# Side-chain swaps in a minibinder for a STAS-like domain

The starting design was a 63-residue helical minibinder against a STAS-like domain-containing protein from Aliarcobacter skirrowii.

Target: MKIDIKEVIQRPQATVRTDGVKVYEAIEKLLDNKEKVEVDFSKITMVVSSFLNAAIGKLYGKYDEQFINENVKMIGLCEDDMELLNDIVIPNAKSFFENQNRIEKIEKNILGE

Starting binder: MSAREELIAELQRYARAQAERPSDPDADLTPEEARAIFEEAARLGITYREVQGYLLPLGPEAP

This is the structural model for those sequences.
């Protein structure tokens, strides 16, 4: 199943974090419905790392990396943006969610949750 | 502070605001703001990868 990002966010610039959340929600819906997903950036003229973090990085808080690798494919990203995604955005998101789980566990213990 | 250092500080302010207030639309980087940032970064010789790294809310250089 293909997600046309320009159709989802209604502009060719993928910069706004809340637009990234819309893309995340579209991916999430398909994955939860057992669909493989192609995320199509071919109509996008500008990408910002905060958008990629909200749209793609956020998946690493809900799904295992192996599951994402098997079920989500990026298409239409230029080499610089694919490197940005793979070498910076995704590693940082994985680290973020690992640290967030640790913080939430500490907060529950302090607050008696 | 040099123009380069000022831009880096601005990028880090966006990233910090998004990390601290992830649901706040005022922390978003609009297309117009992003275009202006990339144009100024190019003029100042800051690479695309560097700019994008500074803009990431929990990037390797996070506080």
């Amino acid at each position: 199943m293909k997600i046309d990002i320009k159709e989802v966010i209604q502009r060719p610039q993928a910069t706004v974090r809340t637009d990234g959340v819309k893309v995340y929600e579209a991916i999430e819906k398909l994955l939860d419905n057992k669909e493989k997903v192609e995320v199509d950036f071919s109509k996008i003229t500008m990408v910002v790392s905060s958008f990629l973090n909200a749209a793609i990085g956020k998946l690493y808080g809900k799904y295992d990396e192996q599951f994402i690798n098997e079920n989500v494919k990026m298409i239409g990203l230029c080499e610089d943006d694919m490197e940005l995604l793979n070498d910076i955005v995704i590693p940082n998101a994985k680290s973020f969610f690992e640290n967030q789980n640790r913080i939430e566990k500490i907060e529950k213990n302090i607050l008696g949750e | 502070m040099s123009a380069r250092e000022e831009l880096i500080a601005e990028l880090q302010r966006y990233a910090r605001a998004q990390a601290e207030r992830p649901s706040d639309p005022d922390a978003d980087l609009t297309p117009e703001e992003a275009r202006a940032i990339f144009e100024e970064a190019a003029r100042l010789g800051i690479t695309y990868r560097e700019v994008q790294g500074y803009l990431l809310p929990l990037g390797p250089e996070a506080p």

The binder's loop from P22 to L29 lay along target T15 to T18, and its second helix met target Q13, T15, M46 and V48. Its third helix and the following loop covered target V47 to N53 and the helical stretch from D80 to N92. All structures and effects on binding here were computed, and none was measured.

## Q18T + L55Q

Binder Q18 grazed target S50, and L55 grazed target V48, S49 and S50. With both swaps, the binder was predicted to bind far less avidly. No reliable pose emerged. Such light contacts hardly explained this, though either swap might have disturbed its own helix.

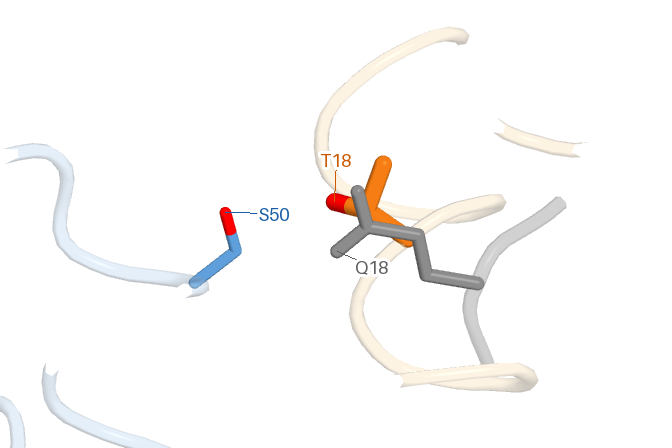
Q18T on the earlier pose near target S50, with the old side chain gray, the new one orange and target residues blue. Here and below, any dashes link polar atoms that lie close in one sampled model; only those that persist from model to model count as bonds in the text.

## L56F

L56 rested against target S49, N53, I88, V89 and N92, and its backbone hydrogen-bonded to S49. In this mutant, the modelled hold on the target was far weaker. The binder found no dependable placement, suggesting that a rigid aromatic ring did not fit the leucine's site.

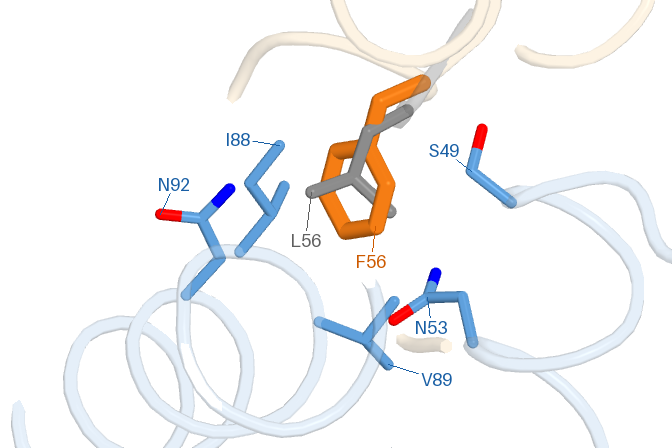
L56F with target S49, N53, I88, V89 and N92.

## L29I

L29 lay against target V48 and made a backbone hydrogen bond to target T15. The predicted effect on affinity was beneficial, and the mutant became the current lead. Isoleucine kept the bond but lost the close packing, so the contacts left the gain unexplained.

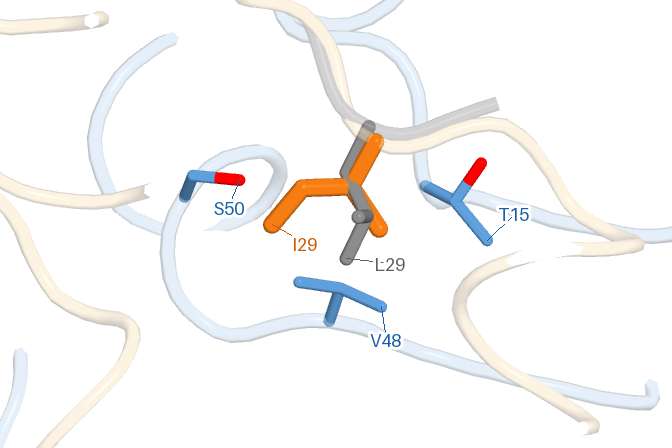
L29I with target T15, V48 and S50.

## L56A + L58E

L56 occupied its site between target S49 and V89, while L58 brushed target N92 and F96. The pair was predicted to be highly detrimental to binding. A56 kept only the backbone bond, E58 made no lasting contact, and binder F38 and P57 lost their packing. Shrinking the leucine probably left a cavity, although the glutamate may have contributed.

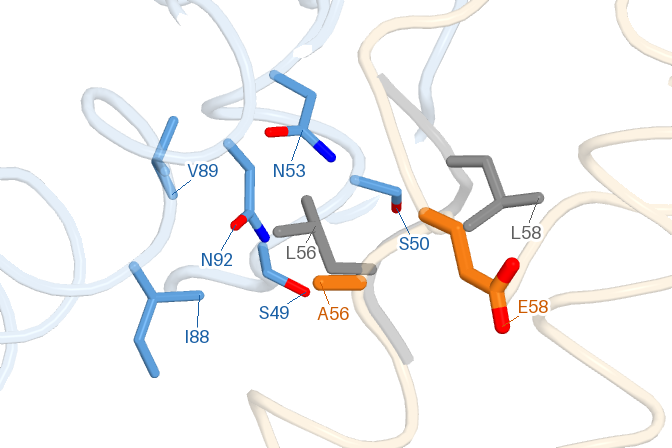
L56A + L58E with target S49, S50, N53, I88, V89 and N92.

## A27V + A62L

A27 had no stable contact, and A62 skimmed target K58. With these swaps, the binder was expected to bind about as before, and the current lead stayed. V27 grazed target R17 and L62 touched nothing consistently. Binder Q18 and D24 gained backbone bonds to target R17, without evident benefit.

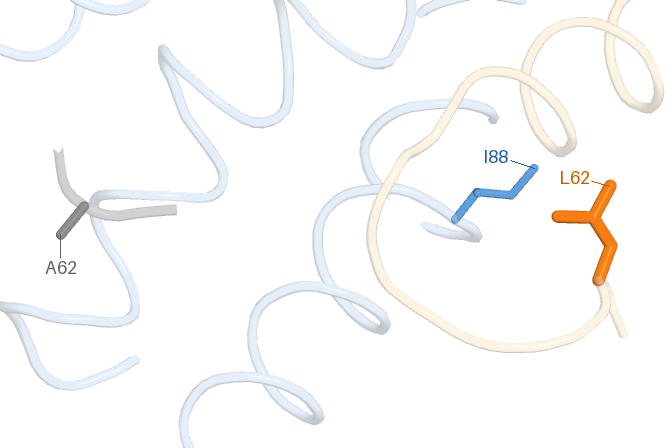
A62L near target I88, with the old binder laid onto the new pose.

## Q52L

Q52 hydrogen-bonded to the backbone of target V47 and S49 and nestled against target V48, S49 and L84. The mutant's computed hold was far weaker, and its pose was uncertain. Leucine has similar bulk but no amide, so it probably left those backbone groups without partners.

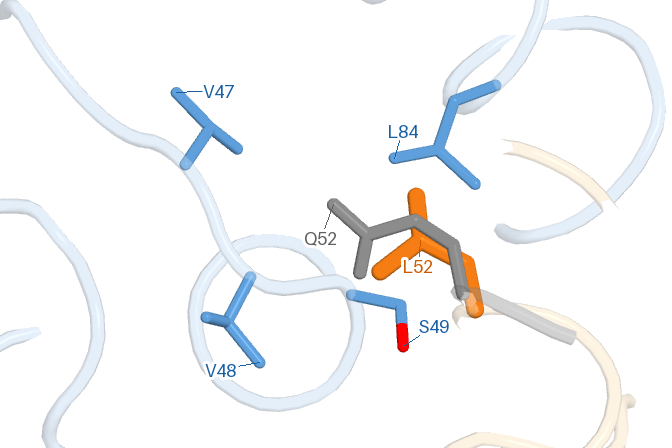
Q52L on the earlier pose, with target V47, V48, S49 and L84.

## L58V + P60S

L58 lightly touched target N92 and F96. In the current lead, P60 sat against target N53, G57, K58, A93, F96 and F97. Little effect on affinity was expected, and neither swap was kept. V58 lost contact, S60 only brushed target F96, and binder Q18 gained a hydrogen bond to target S50. Despite its broad contact, the proline appeared dispensable.

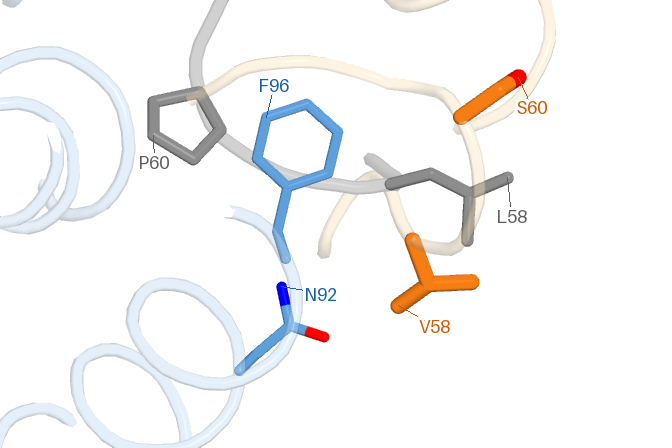
L58V + P60S near target N92 and F96, with the old binder laid onto the new pose.

## T30S + G59L

T30 grazed target T15 and V16, and the G59 backbone bonded to target N53. Together, the swaps were predicted to be detrimental to binding. S30 still grazed T15, while L59 traded the bond for packing on target F96. The loop may have needed glycine's flexibility, but neither swap was tested alone.

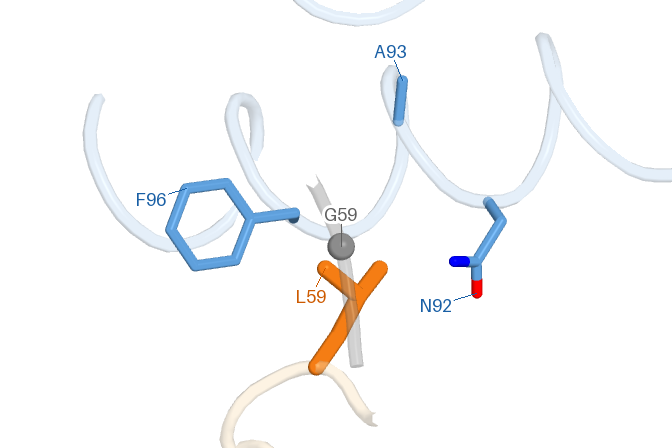
G59L near target N92, A93 and F96, with the old binder laid onto the new pose.

## D28T + L56T

D28 leaned on target V16, and L56 reached target I88 and V89. With both replaced, the binder was predicted to bind much less avidly, and it had no trustworthy pose. A short, polar threonine probably filled the leucine's site poorly, though D28T could have shared the blame.

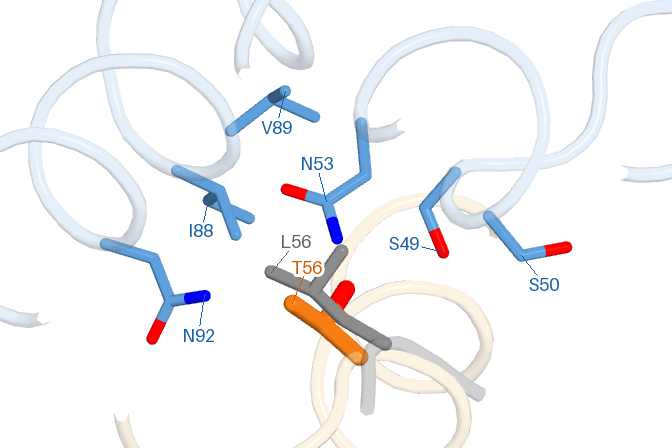
L56T on the earlier pose, with target S49, S50, N53, I88, V89 and N92.

## D28W + P60M

D28 met target V16, and P60 covered the patch around target F96. This mutant's predicted hold was weaker. W28 still met V16, but M60 only skimmed F96. Binder A62 and P63 gained backbone bonds, while P22 lost its bond to target R17. Proline had been replaced before without a predicted cost, so the bulk of either new residue was a plausible cause.

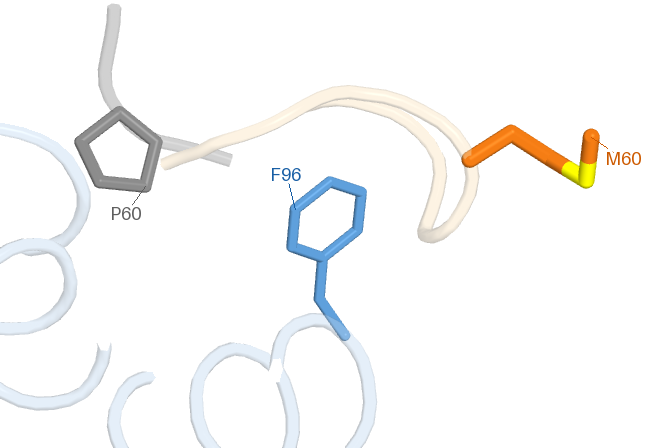
P60M near target F96, with the old binder laid onto the new pose.

## E61S

E61 bonded to target K58 through its backbone. No real effect on affinity was expected, and the current lead stood. Serine kept the bond, which presumably did not depend on the side chain.

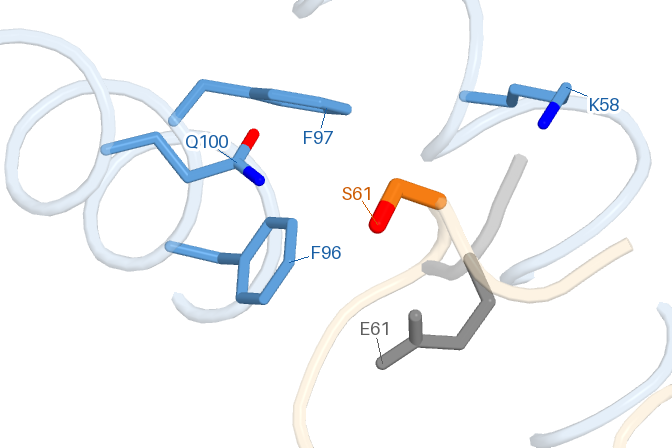
E61S with target K58, F96, F97 and Q100.

## Y48R

Y48 lay against target D80 and D81 and hydrogen-bonded to D81. Arginine there was predicted to be strongly detrimental to binding. It made no persistent contact despite the nearby acids, although binder R49 gained packing on target D87. Tyrosine's ring and well-placed hydroxyl apparently mattered more than opposite charge.

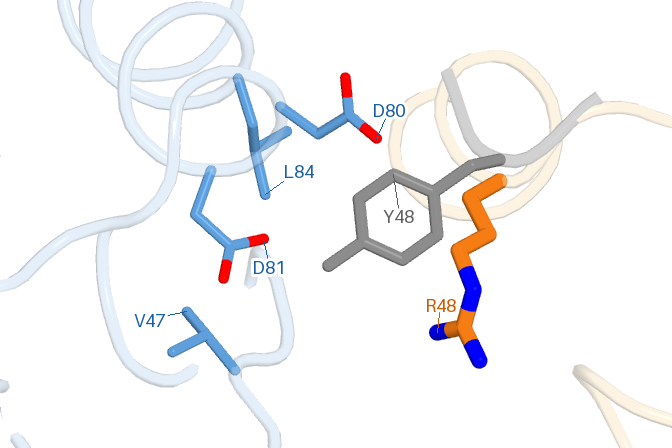
Y48R with target V47, D80, D81 and L84.

## L55S + L56K

L55 skirted target V48 to S50, beside L56 in its partly hydrophobic site. With these swaps, the binder was expected to bind far less avidly. No convincing pose formed. Burying a charge near target I88 and V89 would probably be costly, and serine may also have destabilized the helix.

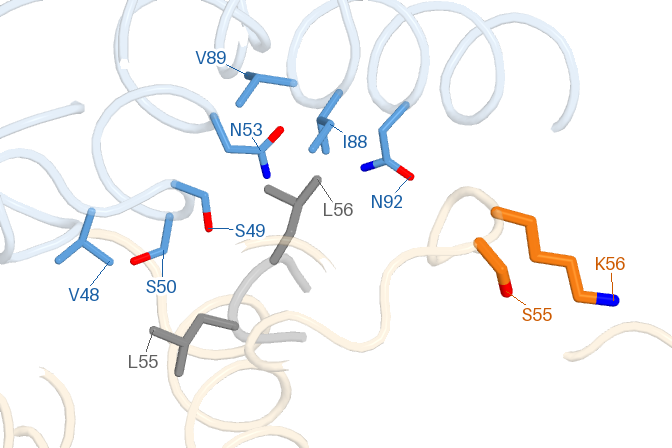
L55S + L56K on the earlier pose, with target V48, S49, S50, N53, I88, V89 and N92.

## Q18R + P60V

Q18 just reached target S50, and P60 lay on the patch around target F96. The mutant's modelled hold was stronger, and it became the current lead. R18 packed against target R17 and S50, while V60 made no stable contact. Binder D28, R49 and L58 gained contacts, and P22, I29 and F38 lost some. Arginine's reach or a rearranged tail may have helped, but the swaps were not separated.

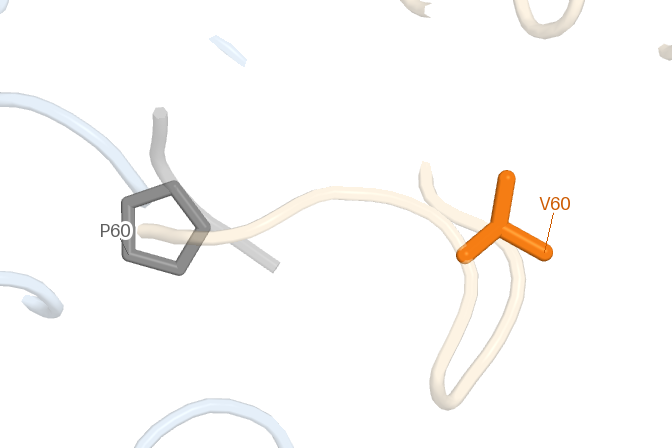
P60V, with the old binder laid onto the new pose and no target residue close enough to draw.

## I29L

I29 now only brushed target T15, V16 and V48. The predicted effect of restoring leucine was beneficial for affinity, making this the current lead. L29 merely grazed target T15. Binder P22 regained its backbone bond to target R17 and E61 gained one to target N53, while R18 lost its packing on target S50. The preference at position 29 seemed to depend on the rest of the binder.

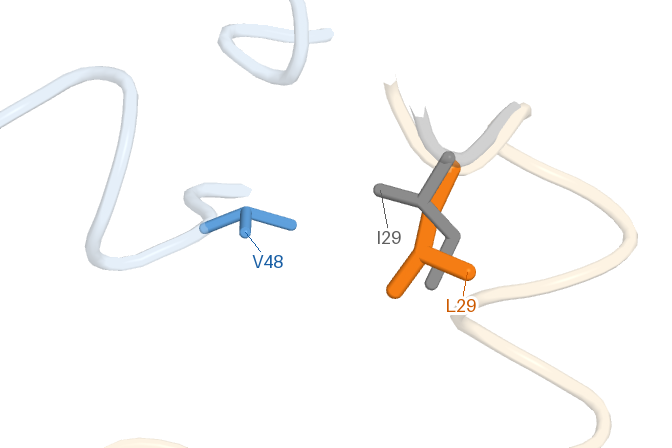
I29L with target V48.

## T47S + L58Y

T47 had no lasting target contact, and L58 now rested on target N92. The pair was predicted to be very detrimental to binding. S47 stayed clear of the target and Y58 only grazed N92. Binder R18 and P22 lost packing on target R17, though R18, L29 and F38 gained contacts elsewhere. Tyrosine may have displaced the tail, or serine altered the start of the third helix.

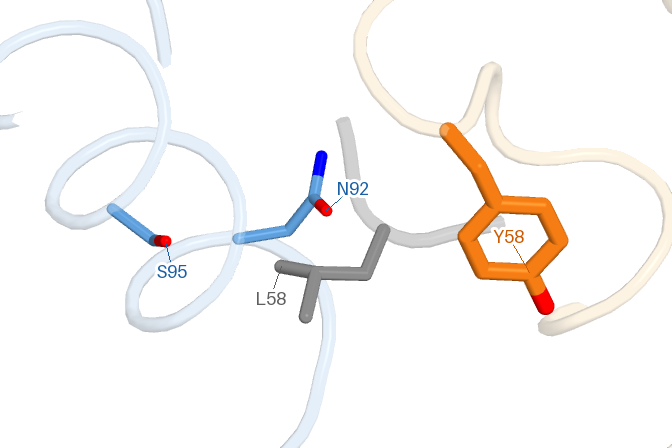
L58Y with target N92 and S95.

## Final design

The best design was the I29L mutant, which differed from the start only by Q18R + P60V.

Final binder: MSAREELIAELQRYARARAERPSDPDADLTPEEARAIFEEAARLGITYREVQGYLLPLGVEAP

It was predicted to bind far better than the start, with a confidently modelled interface. Binder P63 covered the patch once occupied by P60, and E61 formed a salt bridge with target R17.

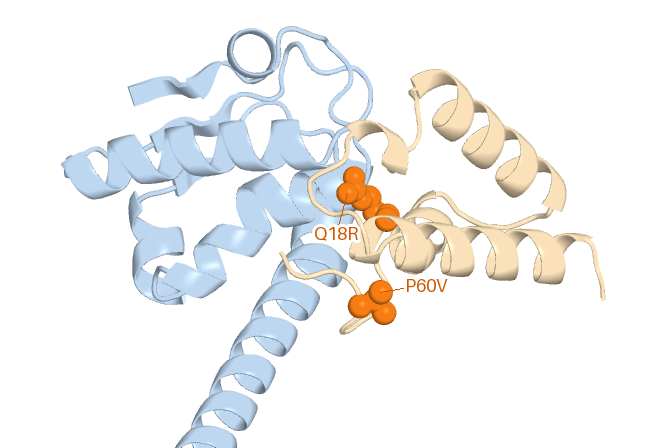
The final complex, with the target pale blue, the binder pale orange and side chains differing from the start as orange spheres.

## What the target wants

The predictions favored three binder anchors: a tyrosine at 48 against target D80 and D81, a glutamine at 52 bonding to the backbone of target V47 and S49, and a leucine at 56 between target N53 and V89. Binder R49 paired with target D87 but was never varied. At the edges, the models favored R18 together with V60, and leucine at 29 once those were present.

The predictions argued against arginine at 48, losing the amide at 52, and an aromatic ring at 56. Small, polar or charged residues at 56 also fared badly, though only in paired swaps. Extra peripheral contacts did not reliably improve predicted binding.